Client: Which surface of the target, a bacterial DUF86 domain-containing protein, does my nanobody cover? Here are the sequences.

Target: MTNPSPLPRLTDIVEAIERIYKALGNISTFDDFKTDWQLQWIVERGVEIVSEASRHLSVELKERHPDIPWPKVAGIGNIIRHDYENVSLPIMWRLLEEYLPALEKVCRHELEVEIARRKTQQ

Starting nanobody: QVQLAESGGGLVQPGGSLRLSCSASGGLFVLFTMGWYRQAPGKQRELVASIEGGSSTDTNYADSVKGRFTISRDNVEKRVYLEMNNLKPEDTAVYYCNAKNNKREYWGQGTQVTVSS

The predicted pose of the binder on its target:
């Protein structure tokens, strides 16, 4: 009994996070983020990708990393799609500041594990 | 605003080791280039080591510390470290944590490192 490979979804998450960091560049405060609608749109799309990809990760993978607030990560995409921009900006900023670094670390680790597992199966 | 706090300084004999730590609060820590600078009495502040943020984690070292010092960062805990090995009397200085990007630069208050027999 095997789960589908997490490789495509983990790759999507890591790549989206890298692009979010690149787009943020020199932004360091919420006020800077709040006043830049073009940056908000880029980050919003990146966060939506992260959120959707995370929903396709297995329960087993998520249980290995209980410190990640997986329901909050999964839920941010719905908030963005069905909410007013002013409500979603603070929530997006908290994801960027507090959760994204931990999520990136976890996803890179799980990528390494999956790549190593595939090599031993060759 | 970003606030930086150093720890781990102290008195050590030549050849000894210390590990400096800097904790950061506020801002997007992951995006800052983090660095350690030092200033000995009567001298100008000089870069000791830096580590880039974002997608790149490239490091840079002053020639006088290459091979003896190692900078690293923990983006989850928002900390940057300087492992200092084979310490020499000329490493005696106040060590400062630094965080910067193209728009802003922040400094800690400093921690004293003294290498003396």
């Amino acid at each position: 009994m095997t789960n589908p490979s997490p490789l495509p979804r983990l790759t999507d998450i890591v790549e989206a996070i890298e692009r979010i960091y690149k787009a943020l560049g020199n932004i360091s405060t919420f006020d800077d983020f709040k006043t830049d609608w073009q940056l908000q749109w880029i980050v919003e799309r990146g966060v939506e990708i992260v959120s959707e990809a995370s929903r396709h990760l297995s329960v087993e993978l998520k249980e290995r990393h209980p410190d990640i607030p997986w329901p909050k990560v999964a839920g941010i995409g719905n908030i963005i799609r069905h909410d007013y921009e002013n409500v979603s900006l603070p929530i997006m900023w908290r994801l960027l500041e507090e959760y994204l670094p931990a999520l990136e670390k976890v996803c890179r680790h799980e990528l390494e594990v999956e790549i190593a597992r595939r090599k031993t199966q060759q | 605003q970003v606030q930086l706090a150093e720890s781990g300084g102290g008195l050590v004999q030549p050849g000894g080791s210390l590990r400096l730590s800097c904790s950061a609060s506020g801002g997007l820590f992951v995006l800052f280039t983090m660095g350690w600078y030092r200033q000995a009495p009567g001298k100008q502040r000089e870069l000791v080591a830096s580590i880039e943020g974002g997608s790149s984690t490239d490091t840079n070292y002053a020639d006088s510390v290459k091979g003896r010092f190692t900078i690293s960062r923990d983006n989850v805990e928002k900390r940057v470290y300087l492992e200092m090995n084979n310490l020499k009397p000329e490493d005696t200085a106040v060590y400062y944590c630094n965080a910067k990007n193209n728009k802003r630069e922040y400094w800690g208050q400093g921690t004293q490192v003294t290498v003396s027999s």

Consultant: It covers neighbouring helices and an adjoining loop. In CDR1, the binder's Leu28 rests against target Trp93, Leu96 and Glu97, while Val30 and Leu31 meet target Tyr21. CDR3 hydrogen-bonds to the target loop at Asn26 and Ser28 and forms a salt bridge with Asp32. Numbering runs sequentially along each chain, without an antibody scheme. All structures and outcomes here are computed, not measured.

Client: What about Ser55 to Tyr in the binder's CDR2? The serine only grazes target Glu18.

Consultant: Predicted binding is stronger, making this mutant the running best. Tyr55 lies against target Ile17, Glu18, Tyr21 and Glu104, and the binder's framework Lys78 gains a hydrogen bond to the backbone of target Glu97. The ring probably covers helical surface that serine cannot reach.

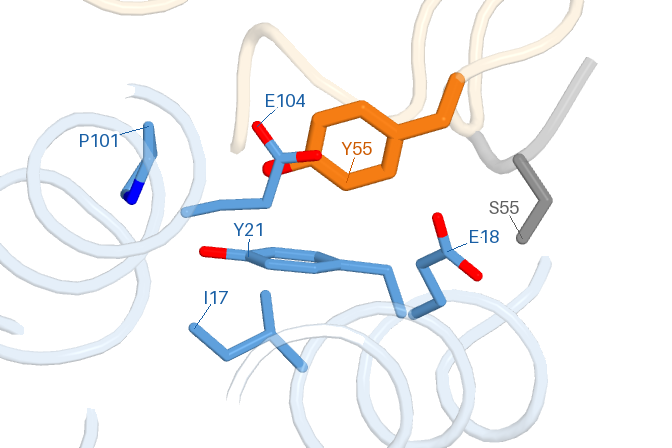
Ser55 to Tyr near target Ile17, Glu18, Tyr21 and Glu104, with the old side chain gray, the new one orange and target residues blue. These views use one predicted model apiece and draw its polar contacts as dashes; the text counts only contacts that most of the models share.

Client: Suppose that Tyr55 goes to Arg, along with Leu31 to Ile. The leucine contacts target Tyr21 and Leu24.

Consultant: The pair badly underperforms the running best in silico. No reliable binding arrangement emerges, so there are no contacts to interpret. Losing the ring or branching closer to the backbone at 31 could each contribute.

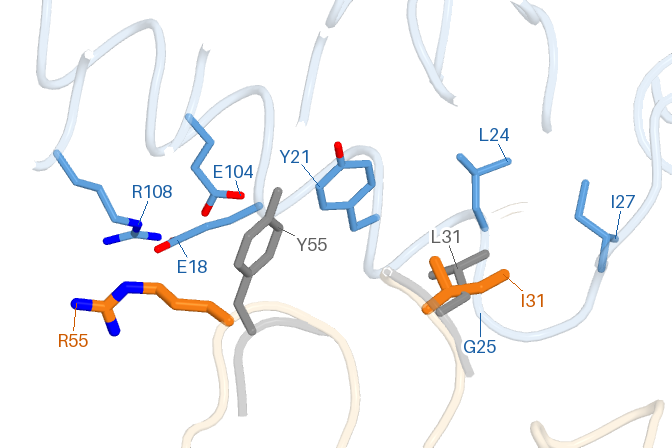
Tyr55 to Arg and Leu31 to Ile, with target Glu18, Tyr21, Leu24 and Glu104.

Client: And Leu31 to Tyr alone, at that same contact with target Tyr21 and Leu24?

Consultant: Computed binding goes down sharply, and the nanobody cannot be placed with confidence. This replacement is responsible by itself, perhaps because a rigid ring is too bulky beside the target loop.

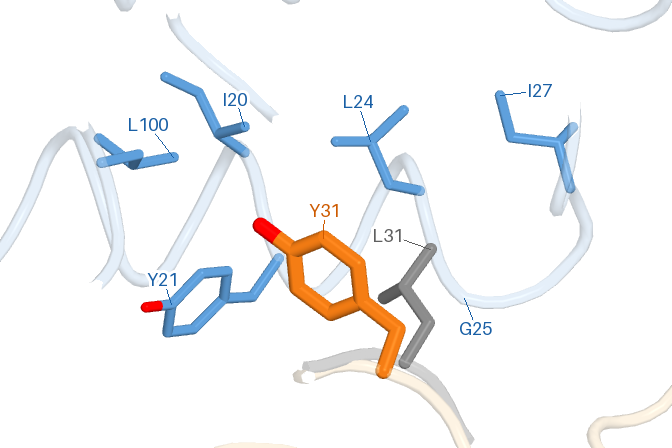
Leu31 to Tyr, with target Tyr21, Leu24, Gly25 and Ile27.

Client: How about Leu28 to Tyr with Asn101 to Thr? Leu28 sits on target Trp93, Leu96 and Glu97, and Asn101 hydrogen-bonds to the backbone of target Asn26.

Consultant: Together they are predicted to be very damaging. The model settles on no convincing complex. Tyrosine may crowd the leucine's site, or threonine may fall short of the loop, but their effects cannot be separated.

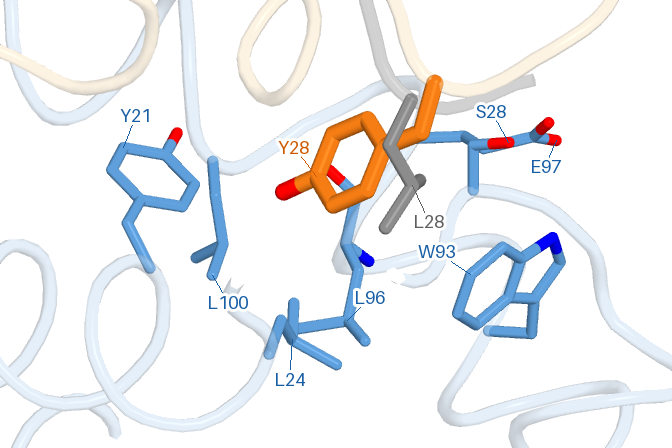
Leu28 to Tyr, with target Trp93, Leu96 and Glu97.

Client: What if Tyr55 returns to Ser from its helical patch, and Asn102 goes to Arg? The asparagine's backbone hydrogen-bonds to target Asn26.

Consultant: Predicted binding is weaker. Arg102 keeps that bond, as a backbone contact can, and Ser55 hydrogen-bonds to target Glu104. However, the ring's packing disappears, along with the Lys78 bond and the binder's Val30 and Val76 contacts with target Pro101 and Lys105. The missing tyrosine is the likelier cause, though arginine may share the blame.

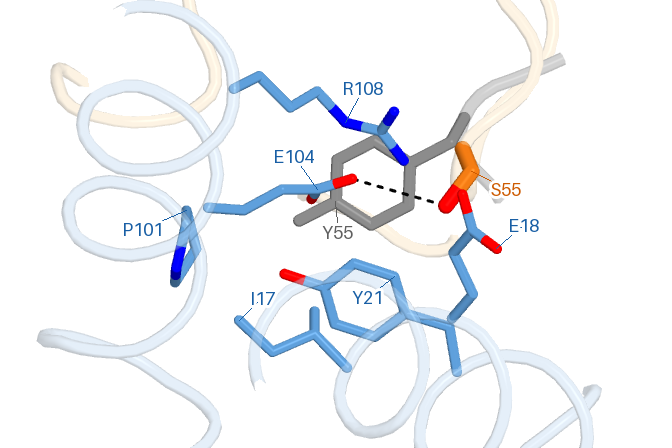
Tyr55 to Ser, with target Ile17, Glu18, Tyr21 and Glu104.

Client: Take Tyr55 to Glu, where the ring meets target Ile17, Glu18, Tyr21 and Glu104.

Consultant: That mutant underperforms in silico by a wide margin. Glu55 merely brushes target Lys22, and new CDR1 contacts with target Glu97 and Leu24 do not compensate. It gives up the aromatic surface and brings negative charge near target glutamates, both plausible costs.

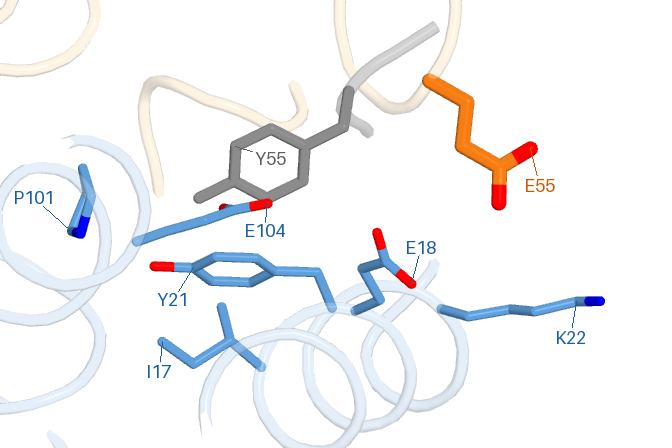
Tyr55 to Glu, with target Glu18, Tyr21, Lys22 and Glu104.

Client: And Leu31 to Phe with Asn102 to Gln? The old residues touch target Tyr21 and Leu24, and target Asn26, respectively.

Consultant: Predicted binding is much weaker, with no trustworthy placement. Phenylalanine lacks tyrosine's hydroxyl, so the result fits the idea that ring bulk is the trouble at 31, although the glutamine clouds that inference.

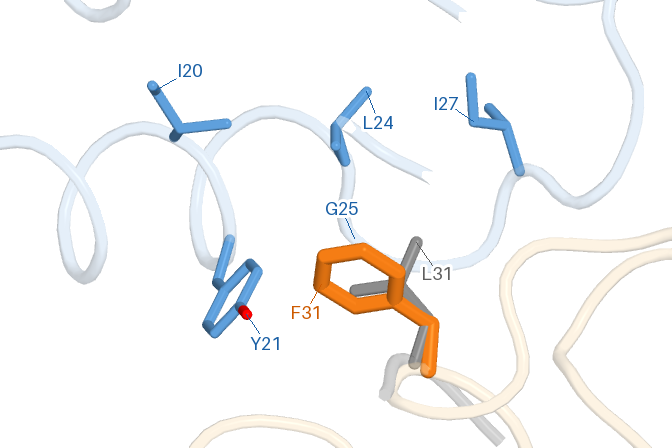
Leu31 to Phe, with target Tyr21, Leu24, Gly25 and Ile27.

Client: What happens with Val30 to Ser and Tyr55 to Trp? Val30 leans on target Tyr21 and Pro101, and Tyr55 also touches Tyr21.

Consultant: Computed binding drops steeply. The complex is too uncertain to inspect. Serine removes nonpolar surface and tryptophan needs more room than tyrosine, so either might disturb the fit around target Tyr21.

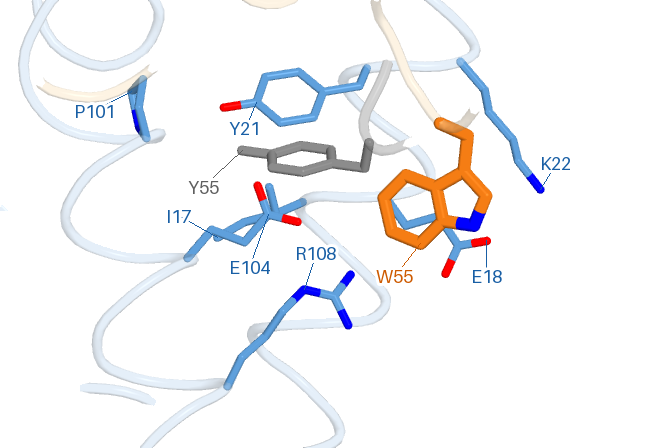
Tyr55 to Trp, with target Ile17, Glu18, Tyr21 and Glu104.

Client: Consider Gly27 to Leu with Arg104 to Gly. In the running best, both binder residues only skim target Ser28, and Gly27 also skims Glu97.

Consultant: This combination is predicted to be damaging. Leu27 hardly reaches target Ser28, and Gly104 makes no lasting contact. So little changes at the interface that the contacts do not explain the loss.

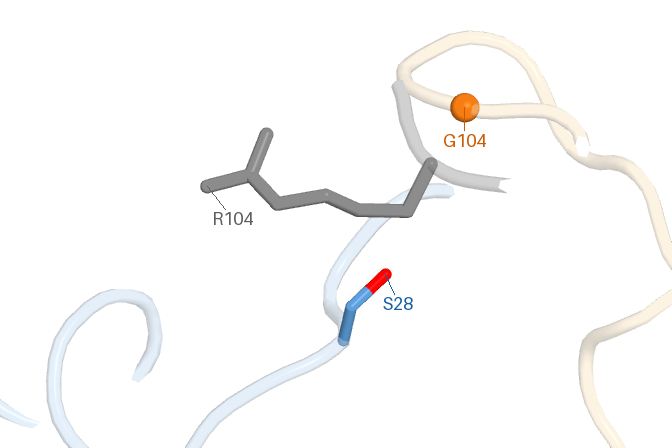
Arg104 to Gly, with target Ser28.

Client: What about Tyr55 to Arg by itself, on the patch that includes target Glu18 and Glu104?

Consultant: It heavily underperforms in silico. Despite the nearby acids, Arg55 forms no salt bridge and scarcely touches target Glu18. CDR1 gains some contacts, but the binder loses its hold on target Pro101 and Lys105, and the Lys78 bond. Since both charges fare poorly at 55, the ring's packing seems to matter more than charge pairing.

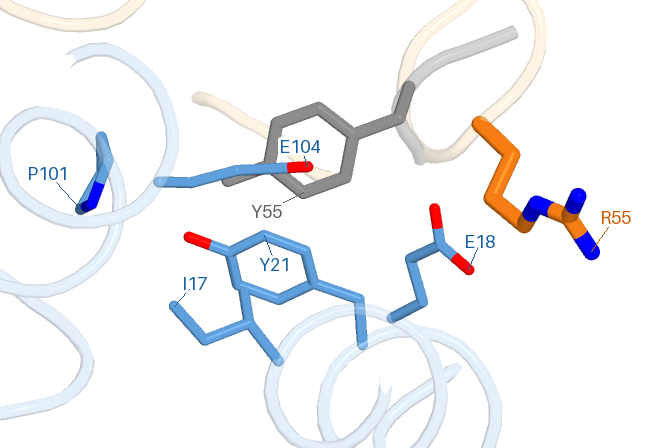
Tyr55 to Arg, with target Ile17, Glu18, Tyr21 and Glu104.

Client: And Gly26 to Thr with Tyr55 to Trp? The binder's Gly26 just grazes target Glu97, while Tyr55 covers its usual patch.

Consultant: Predicted binding is far weaker, and no dependable complex forms. Both tryptophan mutants behave this way, suggesting the larger ring fits poorly. Each carries another replacement, though, and here threonine could restrict a bend that glycine allows.

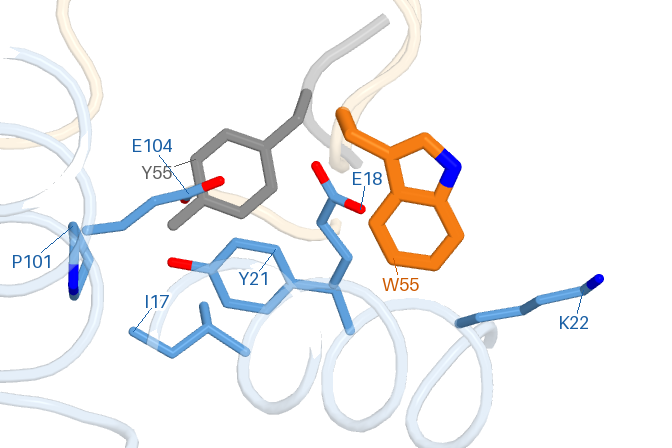
Tyr55 to Trp, with target Ile17, Glu18, Tyr21 and Glu104.

Client: How do Val30 to Met and Leu31 to Ser fare? Val30 touches target Tyr21 and Pro101, and Leu31 touches Tyr21 and Leu24.

Consultant: Computed binding goes up, and both replacements enter the running best. Met30 stays on target Tyr21. Ser31 hydrogen-bonds to the backbone of target Gly25 and Ile27 and rests against Ser28, while the binder's Leu28 gains a backbone-to-backbone bond with that same target serine. A small polar residue may let CDR1 settle closer to the loop, but neither replacement is isolated.

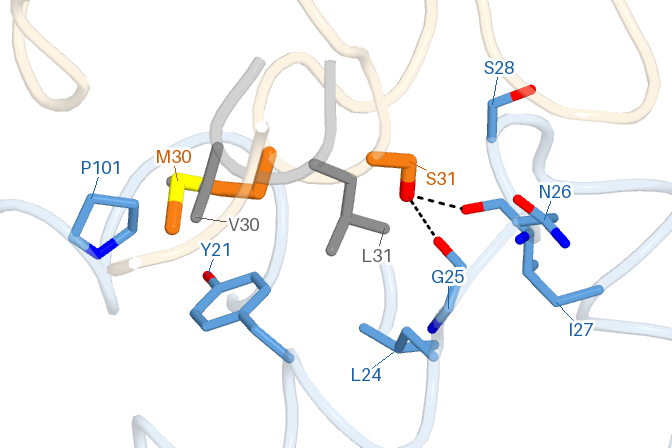
Leu31 to Ser and Val30 to Met, with target Tyr21, Gly25, Ile27 and Ser28.

Client: What about Gly27 to Val with Arg104 to Ile? Gly27 still skims target Ser28 and Glu97, while Arg104 now lies on target Thr29 and forms a salt bridge with Asp32.

Consultant: The mutant underperforms the new running best in silico. Val27 only brushes target Glu97, and Ile104 only brushes Ser28. The lost salt bridge may matter, but both mutants replacing Gly27 lose ground, so CDR1 might also need glycine's flexibility.

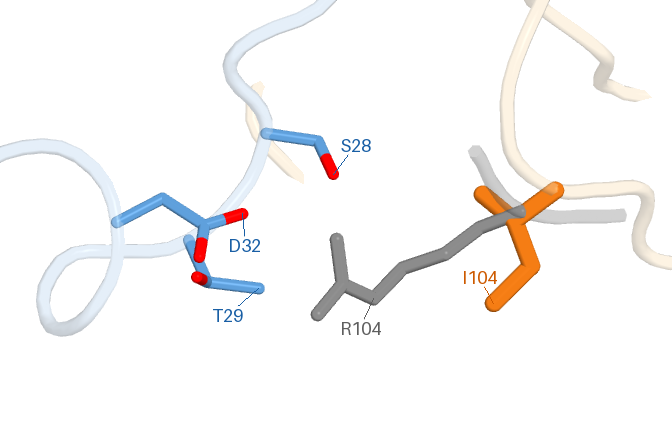
Arg104 to Ile, with target Ser28, Thr29 and Asp32.

Client: And Asn101 to Asp, where the binder's asparagine bonds to the backbone of target Asn26?

Consultant: That is predicted to be advantageous and joins the running best. Asp101 hydrogen-bonds to target Ser28 instead. The binder's Asn102 loses its backbone bond to target Asn26, but Ser31 gains one, and Met30 reaches target Pro101. A carboxylate is a good hydrogen-bond acceptor, which probably suits the serine.

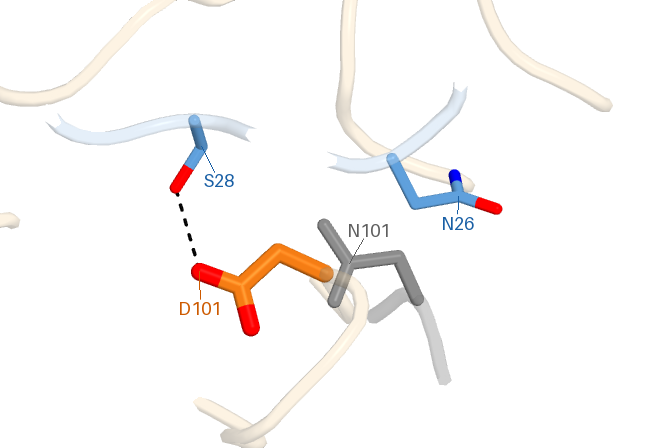
Asn101 to Asp, with target Asn26 and Ser28.

Client: Suppose Thr33 and Arg104 both go to Gly. Thr33 hardly touches target Asn26, and Arg104 has its salt bridge with target Asp32.

Consultant: This mutant outperforms the running best in silico and takes its place. Neither glycine keeps a steady contact, and Ser31 loses its bond to target Asn26. However, the binder's Asn102 now hydrogen-bonds to target Asp32, and Val76 reaches target Pro101. The loops may have more freedom to settle. Gly104 also appears in an earlier, less favorable pair, so it cannot take the credit alone, but the arginine's bridge looks dispensable here.

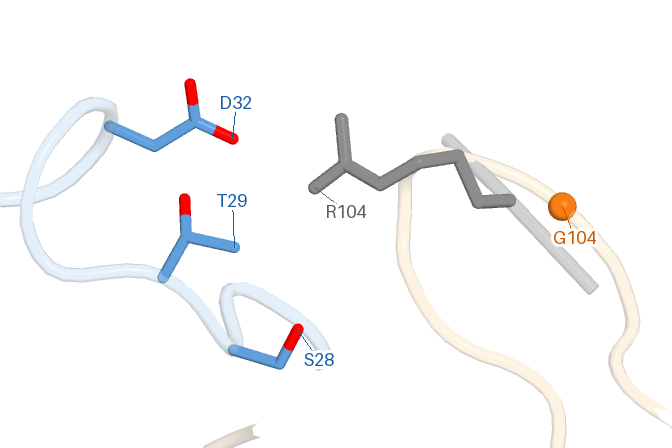
Arg104 to Gly, with target Ser28, Thr29 and Asp32.

Client: What does Asp101 to Glu do, given the aspartate's hydrogen bond to target Ser28?

Consultant: Computed binding goes down. Glu101 still touches target Ser28 but no longer hydrogen-bonds to it, and the binder's Asn102 loses its bond to target Asp32. The charge is unchanged, so the extra methylene probably puts the carboxylate out of position.

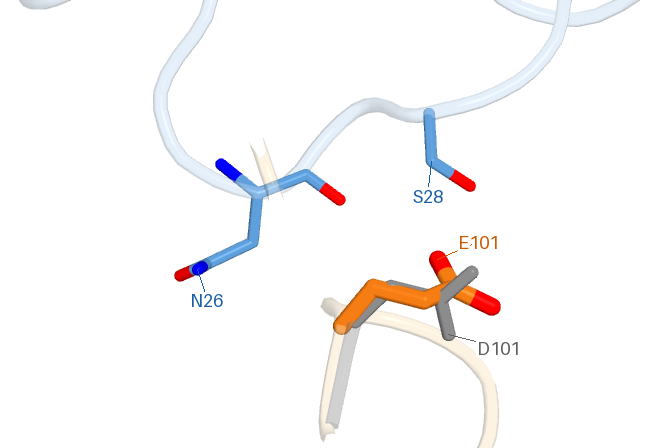
Asp101 to Glu, with target Asn26 and Ser28.

Client: And Ser31 to Gln with Tyr55 to Ile? Ser31 bonds to the backbone of target Gly25 and Ile27, and Tyr55 covers Ile17, Glu18, Tyr21 and Glu104.

Consultant: Predicted binding is much weaker. Gln31 bonds to the backbone of target Tyr21 and Gly25, giving up Ile27, while Ile55 packs only against Glu18. Glutamine seems too long to mimic serine, and isoleucine too compact to replace the ring, though their shares are unknown.

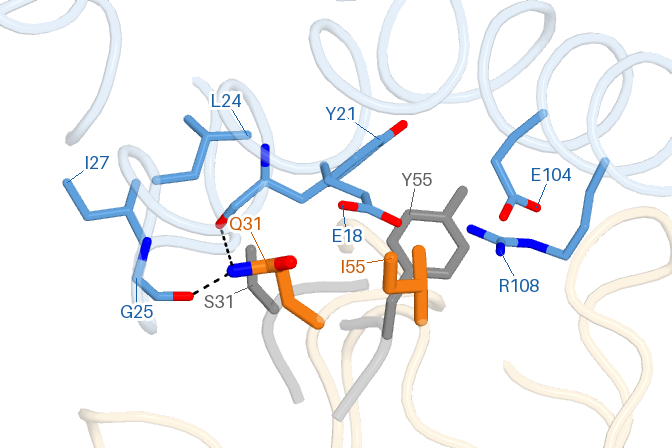
Ser31 to Gln and Tyr55 to Ile, with target Glu18, Tyr21, Gly25 and Ile27.

Client: Which design comes out best overall?

Consultant: The one carrying Val30 to Met, Leu31 to Ser, Thr33 to Gly, Ser55 to Tyr, Asn101 to Asp and Arg104 to Gly. It far outperforms the starting nanobody in silico, with a confidently modelled interface.

Final nanobody: QVQLAESGGGLVQPGGSLRLSCSASGGLFMSFGMGWYRQAPGKQRELVASIEGGYSTDTNYADSVKGRFTISRDNVEKRVYLEMNNLKPEDTAVYYCNAKDNKGEYWGQGTQVTVSS

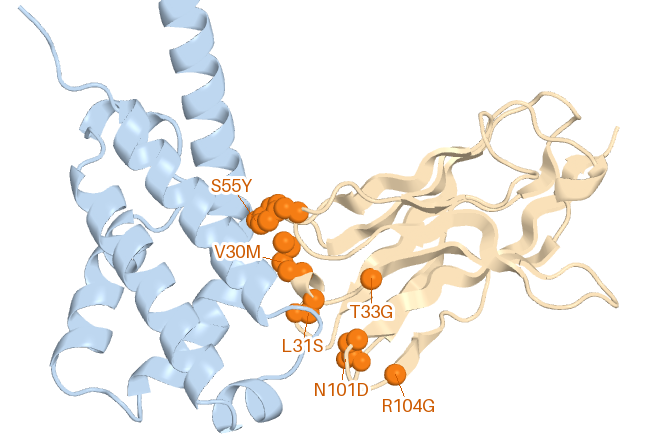
The final complex, with the target pale blue, the binder pale orange and side chains that differ from the start as orange spheres.

Client: So what does this target want from a binder?

Consultant: On the helices, the predictions favor broad packing: tyrosine at binder position 55 across target Ile17, Glu18, Tyr21 and Glu104, leucine at 28 on Trp93, Leu96 and Glu97, and a nonpolar side chain such as methionine at 30 on Tyr21 and Pro101. Framework Val76 and Lys78 add support.

At the target loop, they favor short polar side chains: serine at 31 for the backbone of Gly25 and Ile27, and aspartate at 101 for Ser28. The binder's Asn102 and Lys103 engage target Asp32, and glycines at 33 and 104 are favored as a pair.

They argue against arginine or glutamate at 55, a bulky ring at 31 and lengthening Asp101. Tryptophan at 55, tyrosine at 28 and replacing Gly26 or Gly27 also look risky, though that evidence comes only from paired replacements.